The target is a DUF1844 domain-containing protein from a Planctomycetota bacterium.

Target sequence: MTDEEKTAADAPLPGGNFRLFVQKLGYQALISMGLLDNPITNERSSNLSHAESIIDDLRMLRDKTAGNLEKDEKEHIEKVVSDLQHHFVTLQQKAGSES

Starting nanobody, numbered sequentially along the chain: QVQLVESGGGLVQAGGSLRLSCAASGSISSILIYGWYRQAPGKQRDFLAVITSRGLTFYADSVKGRFTISRDNAKNTAYLQMNSLKVEDTAVYYCAAVDISDIGASYWGQGTQVTVSS

The predicted pose of the binder on its target:
Amino acid sequence: MTDEEKTAADAPLPGGNFRLFVQKLGYQALISMGLLDNPITNERSSNLSHAESIIDDLRMLRDKTAGNLEKDEKEHIEKVVSDLQHHFVTLQQKAGSES
Amino acid sequence: QVQLVESGGGLVQAGGSLRLSCAASGSISSILIYGWYRQAPGKQRDFLAVITSRGLTFYADSVKGRFTISRDNAKNTAYLQMNSLKVEDTAVYYCAAVDISDIGASYWGQGTQVTVSS
Repeated sequence: MTDEEKTAADAPLPGGNFRLFVQKLGYQALISMGLLDNPITNERSSNLSHAESIIDDLRMLRDKTAGNLEKDEKEHIEKVVSDLQHHFVTLQQKAGSES
Repeated sequence: QVQLVESGGGLVQAGGSLRLSCAASGSISSILIYGWYRQAPGKQRDFLAVITSRGLTFYADSVKGRFTISRDNAKNTAYLQMNSLKVEDTAVYYCAAVDISDIGASYWGQGTQVTVSS
């Protein structure tokens, strides 16, 4: 018996494959906004058009899955879309006012 | 400019818990994100967790379910609750932040050592 078998910390996160995919896209959107380092290059760069495309994909995914999600899956993708859109608009306004 | 100071590191036995803090000070406008990273000797710095200003979080696979990032915007402080620690978690832990006044700049703390003994 190993110490890892005794901890709840190694339990799977709730939400299954749909939630994991939404989280992956959300993370990629933050990288494209220039808010996180790209984990492969260890560099930060901003591409707001690319970030917008990812957010659009998330909105499409939310709309196409409407009525077919568990409550936690629905709440999660709605939170992801809302938060990313907020930060995208903030960054877009900041970039526009500086140019 | 923004200064970040990490605290809460130390020596802990495997299976134990630690809570790291990252206090931001200086010329802060609005911190858009806090991130936690770690670096073991001779290795690249690894991403652990990020939290946005509205509370959206993302975690590296290696720490999902064990680590929890949070923030207190009134105190300009981020936290990393680390549970079920393993020897492999031994590293210097760094906090990073991006402030809206200078999106292109990343602010980093000095790091705090976490050592997990078997």

All structures and effects described here come from computer modelling and have not been checked by experiment.

Problem: What happens if L becomes V at position 32, in the nanobody's CDR1?

Solution: The predicted effect is negative. Leucine rests against target H87. Valine keeps that contact and adds target L35, but binder T52 no longer presses against target D83. The shorter, branched side chain may shift how the neighboring loops sit.

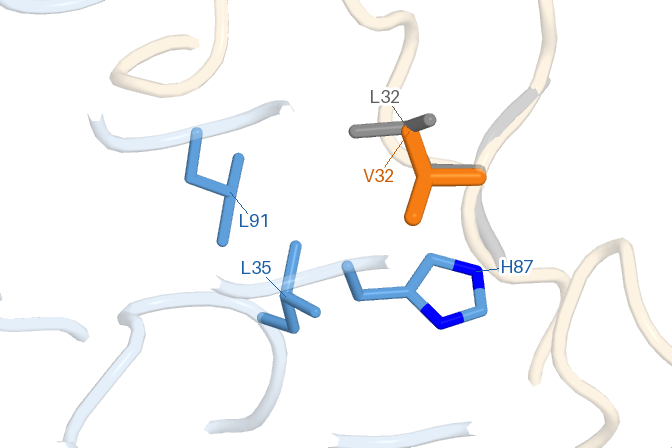
L to V at position 32, with the old side chain gray, the new one orange, and target L35, H87 and L91 blue. Only one of the repeated predictions is pictured each time, with dashes for its possible hydrogen bonds; a bond that most other predictions lack is treated as absent in the text.

Problem: How about L to D at position 56 (CDR2), together with I to D at position 100 (CDR3)?

Solution: This variant is expected to be a far weaker binder, and the model cannot place it reliably. In the parent, the best design so far, L56 lies against target K79, V80, D83 and L84, while I100 meets target T90. Burying a charge is costly, especially beside the acidic D83, though either mutation could be responsible.

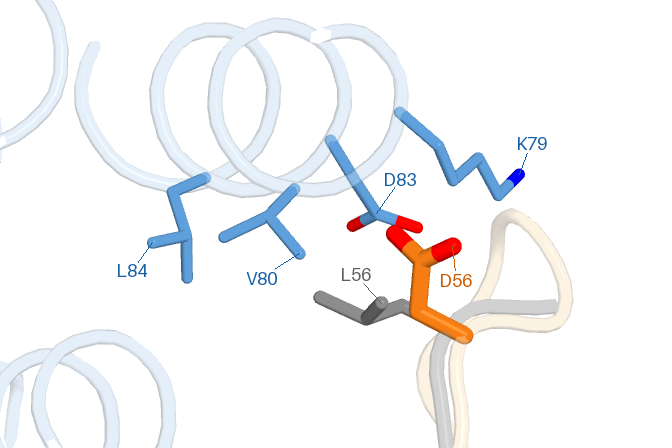
L to D at position 56, laid onto the parent's pose beside target K79, V80, D83 and L84.

Problem: What follows from F to W at position 58 (CDR2) and A to V at position 105 (CDR3)?

Solution: The pair is predicted to destabilize the complex greatly, again leaving the binding geometry uncertain. The parent's F58 fits against target Q23, G26, Y27 and L30, and the backbone of its A105 hydrogen bonds to target R44. Both replacements are bulkier, so crowding at either site is plausible.

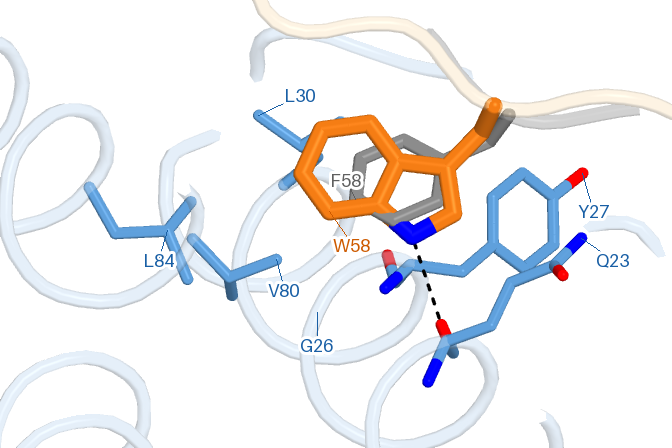
F to W at position 58, with target Q23, G26, Y27, L30, V80 and L84.

Problem: Does I to V at position 100 make a difference on its own?

Solution: Predicted affinity is about the same, and the parent stays. Isoleucine sits against target T90, whereas valine only grazes T90 and K94. That contact with T90 apparently contributes little.

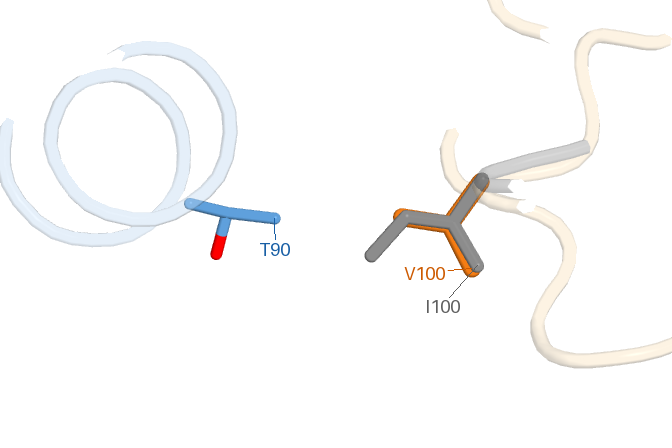
I to V at position 100, next to target T90.

Problem: What does G to R at position 104, in CDR3, do?

Solution: It is expected to enhance affinity, and this variant becomes the parent. Glycine only brushes target R44, but with arginine here the backbone hydrogen bonds to it, while binder S106 loses its own bond to R44. Since both arginines are positive, the benefit probably comes from loop shape rather than side-chain attraction.

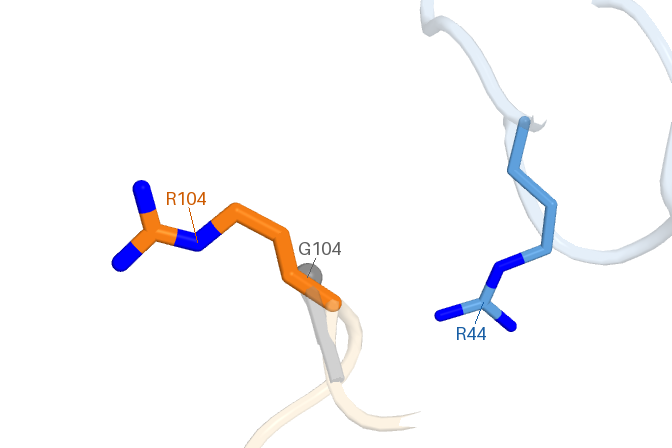
G to R at position 104, next to target R44.

Problem: What if CDR3 takes both I to T at position 100 and S to Q at position 106?

Solution: The result is expected to be a weaker binder. Position 100 keeps a backbone hydrogen bond to target K94, and glutamine leans on target R44 more than serine does. Other contacts appear too, but binder A105 loses its backbone bond to R44, which may outweigh the gains.

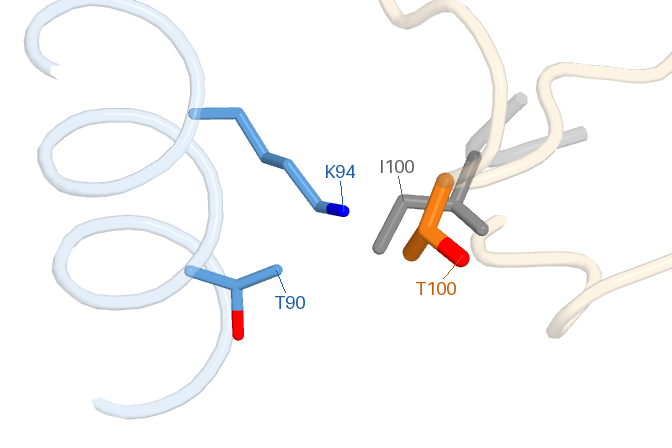
I to T at position 100, with target T90 and K94.

Problem: How does S to T at position 101, also in CDR3, fare?

Solution: The predicted effect is neutral, so the mutation is not kept. Both residues just skim target K94, leaving the added methyl group little to do. Binder S106 regains its hydrogen bond to target R44 without evident benefit.

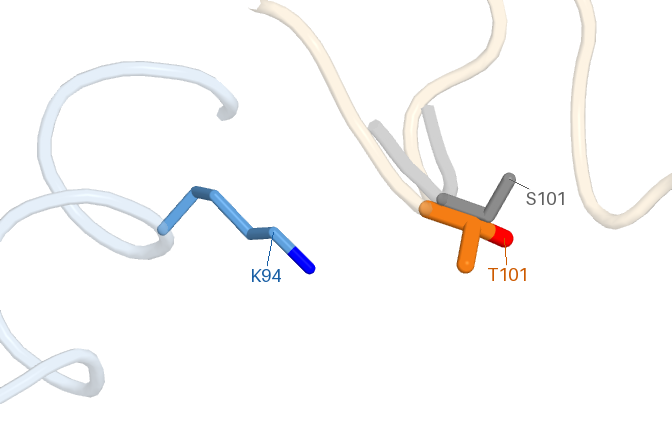
S to T at position 101, near target K94.

Problem: What comes of pairing I to V at position 33 (CDR1) with I to T at position 103 (CDR3)?

Solution: Together they are predicted to stabilize the complex, and both carry forward. Position 33 still touches target L35. Position 103 still rests on target L91 and hydrogen bonds to target R44 through its backbone. These unchanged contacts neither explain the gain nor show which mutation supplies it.

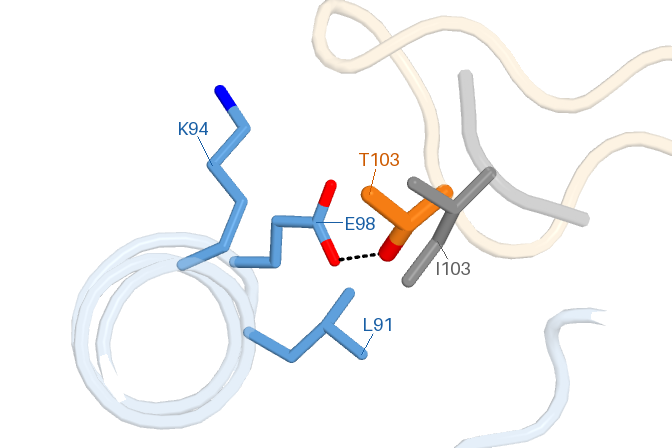
I to T at position 103, with target L91, K94 and E98.

Problem: Does Y to M at position 34, in CDR1, matter?

Solution: Affinity is expected to hold roughly steady, and tyrosine stays. Neither residue makes lasting contact with the target. A hydrogen bond from binder K64 to target Q23 disappears, seemingly at little cost.

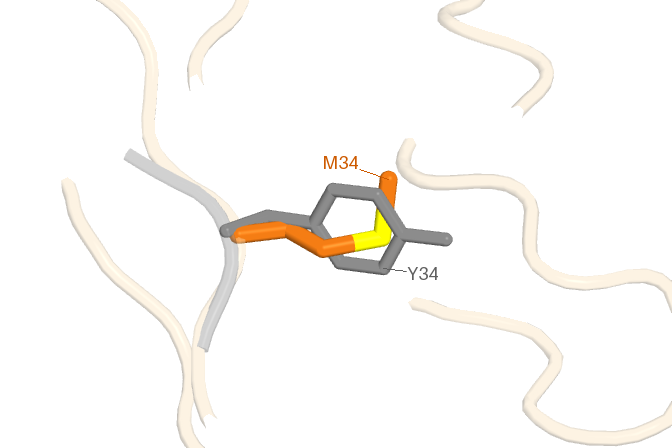
Y to M at position 34, with no target residue close enough to draw.

Problem: What is the effect of S to L at position 53, in CDR2?

Solution: This mutation is expected to reduce affinity. Serine hydrogen bonds to target H87, while leucine has no hydroxyl and hardly meets the ring. Nearby, binder T52 loses close contact with target D83, and binder L56 with target K79. A small polar residue seems to help seat this loop.

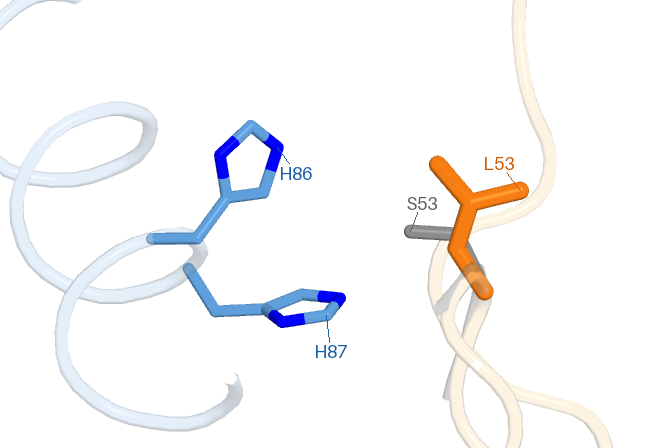
S to L at position 53, with target H86 and H87.

Problem: And S to A at position 106?

Solution: The predicted complex is about as stable as before, so the parent stands. Serine makes only glancing contact with target R44, and alanine settles against it. The hydroxyl looks dispensable.

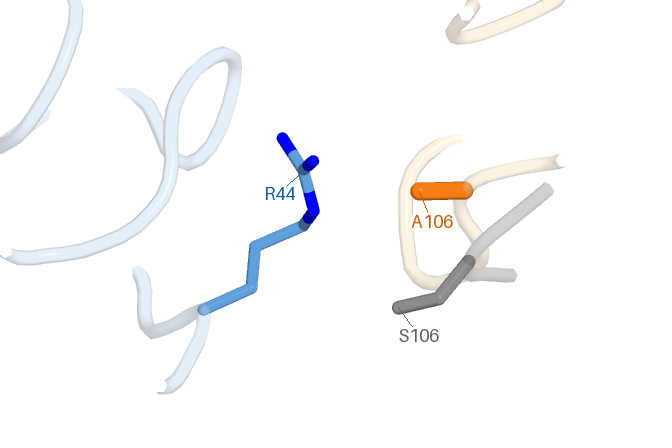
S to A at position 106, next to target R44.

Problem: What happens with F to L at position 58?

Solution: The predicted effect is positive, making this the new parent. Leucine keeps target Q23, G26 and Y27 but gives up L30. The backbone of binder Y59 gains a hydrogen bond to Q23, although a few other contacts fade. Perhaps the smaller side chain lets this stretch of backbone approach the target helix.

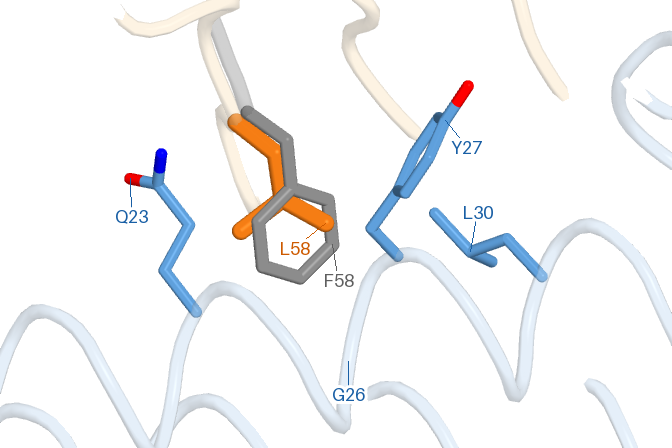
F to L at position 58, with target Q23, G26, Y27 and L30.

Problem: How do R to V at position 54 (CDR2) and A to Y at position 105 act together?

Solution: They are expected to reduce affinity sharply. Valine retains the backbone bond to target K79 and the contact with D83, but loses arginine's hold on H86 and H87. Tyrosine forfeits the backbone bond to target R44, and binder T52 lets go of D83. With both loops disturbed, neither mutation can be singled out.

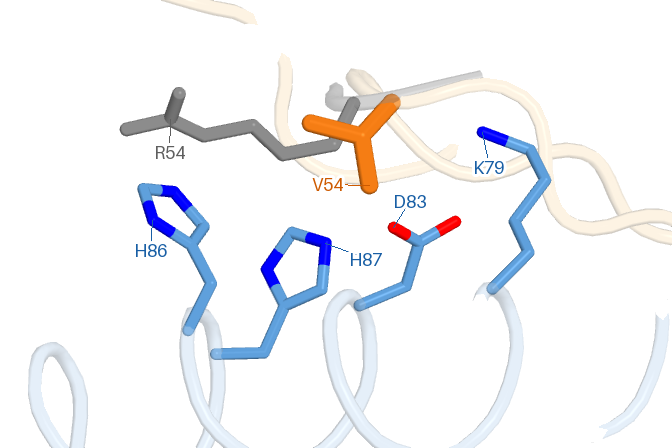
R to V at position 54, with target K79, D83, H86 and H87.

Problem: What about L to E at position 56?

Solution: A strongly destabilized complex is predicted. Glutamate still lies along target K79, V80 and D83, but leucine's backbone bond to D83 is gone, as are those from binder R54 to K79 and binder Y59 to target Q23. An acid probably suits neither the nonpolar V80 nor the negative D83, consistent with the earlier aspartate variant.

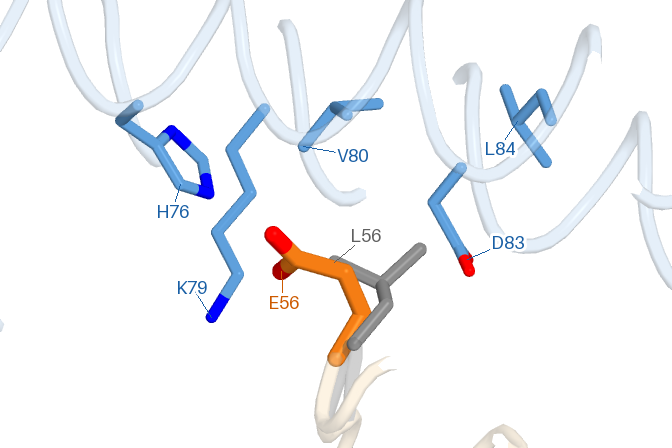
L to E at position 56, with target H76, K79, V80, D83 and L84.

Problem: What does L to F at position 32 bring?

Solution: It is expected to give a weaker binder. The ring keeps leucine's contacts with target L35 and H87 and extends to T90 and L91, but binder T52 loses touch with H87. Valine also disturbs T52, suggesting that leucine's shape best accommodates CDR2.

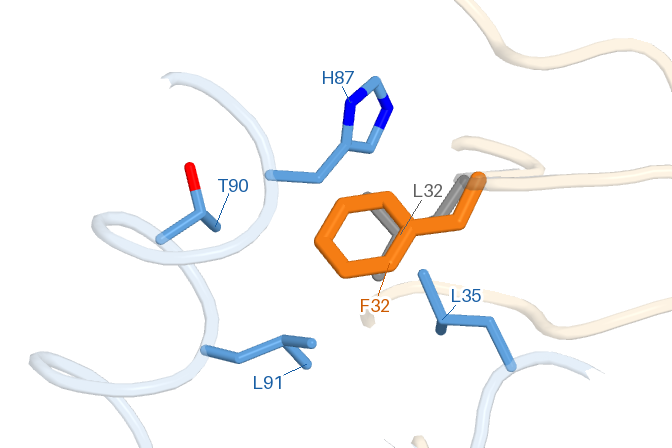
L to F at position 32, with target L35, H87, T90 and L91.

Problem: What if L to D at position 32 accompanies I to L at position 100?

Solution: The predicted effect is strongly negative. Aspartate largely abandons target L35 and H87, while the new L100 trades target T90 for L35 and L91. Binder R104 and A105 both lose their backbone bonds to target R44. A charge beside a nonpolar patch, a displaced CDR3, or both could be at fault.

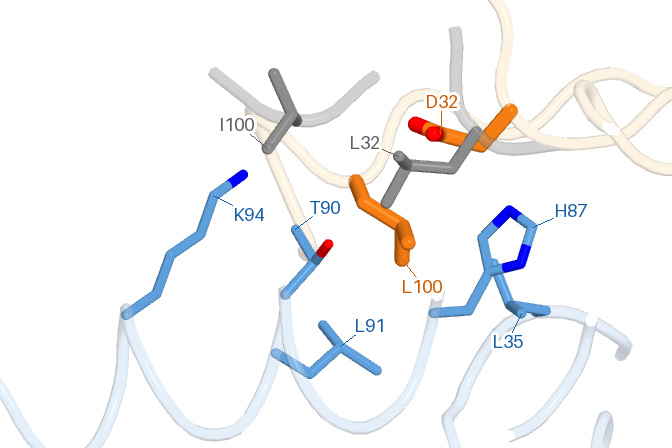
L to D at position 32 and I to L at position 100, with target L35, H87, T90, L91 and K94.

Problem: How does R to L at position 54 compare?

Solution: Little change in affinity is expected, and arginine remains. Leucine loses the hydrogen bond to target H86 but preserves the backbone bond to K79 and still covers D83, H86 and H87. Covering this surface seems to matter more than carrying a charge.

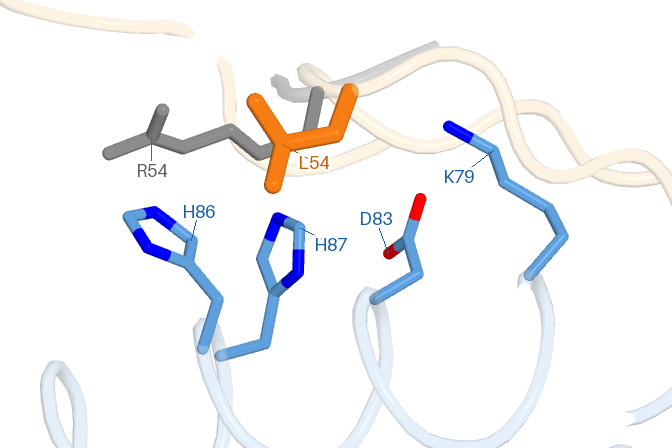
R to L at position 54, with target K79, D83, H86 and H87.

Problem: What results from S to Y at position 53 plus R to Q at position 54?

Solution: This variant is expected to be a much weaker binder. Tyrosine loses serine's hydrogen bond to target H87. Glutamine keeps the backbone bond to target K79 and touches H86, but no longer bonds to it or covers D83 and H87. Losing the hold on H87 is a plausible cause, though the two effects cannot be separated.

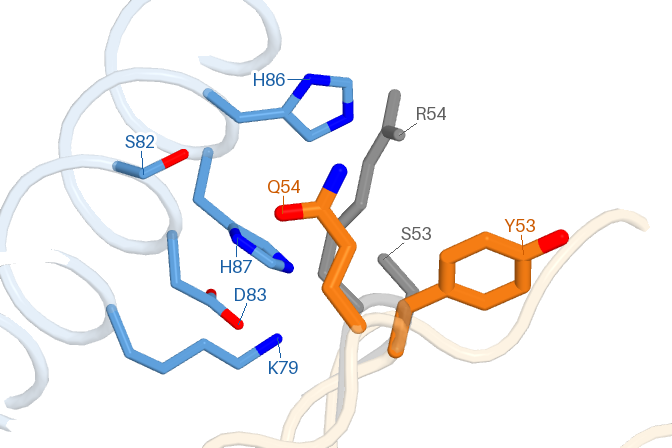
S to Y at position 53 and R to Q at position 54, with target K79, S82, D83, H86 and H87.

Problem: What do L to V at position 58 and V to T at position 98 (CDR3) do together?

Solution: Predicted affinity scarcely moves, and neither is kept. V58 holds target Q23 and Y27 but loses G26. Where V98 simply rests on target L35 and R44, threonine hydrogen bonds to the L35 backbone and to R44. Losses elsewhere, including binder Y37's bond to the backbone of target D37, may offset these gains.

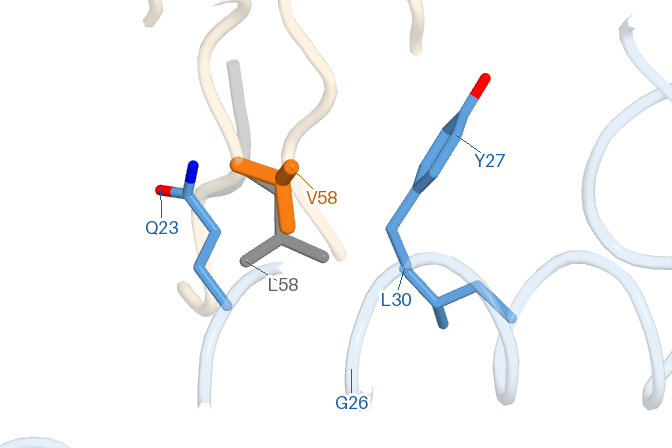
L to V at position 58, with target Q23, G26, Y27 and L30.

The best design overall carries I to V at position 33, F to L at position 58, I to T at position 103 and G to R at position 104. It is expected to be a far stronger binder than the starting nanobody, and its interface is modelled with confidence.

Final sequence: QVQLVESGGGLVQAGGSLRLSCAASGSISSILVYGWYRQAPGKQRDFLAVITSRGLTLYADSVKGRFTISRDNAKNTAYLQMNSLKVEDTAVYYCAAVDISDTRASYWGQGTQVTVSS

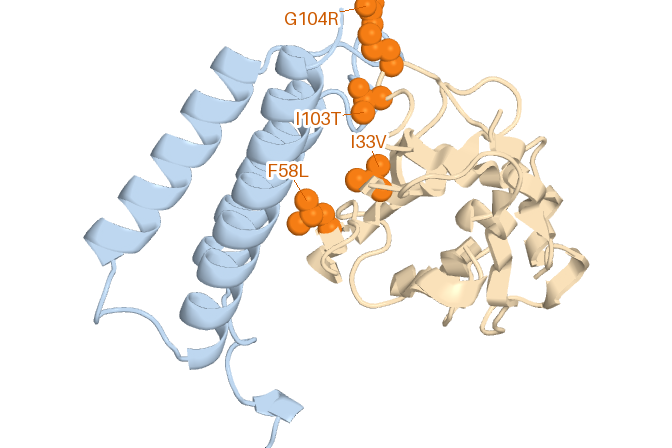
The final complex, with the target pale blue, the binder pale orange and the mutated side chains as orange spheres.

Against the target helix running from K79 to H87, the predictions favor a closely seated CDR2. That means binder T52 bonding to target D83, a small polar S53 bonding to target H87, arginine or leucine at position 54, and a nonpolar L56. On the helix bearing target Q23 and Y27, they prefer leucine to phenylalanine at binder position 58.

Along the target's loop, they favor medium-sized nonpolar residues such as binder L32 and V33 against L35, and a CDR3 that offers its backbone to R44 through T103, R104 and A105. The binder's framework also takes part, with F47 on target Y27 and L36, and Y37, R45 and W108 around target D37, though these positions are untested.

The predictions argue against an acid at binder position 56, bulk at 53, and valine or phenylalanine at 32. Larger residues at 105 also look risky, but that evidence comes only from paired mutations. Extra contacts appear to be a poor trade when they unseat T52 or cost CDR3 its backbone bonds to target R44.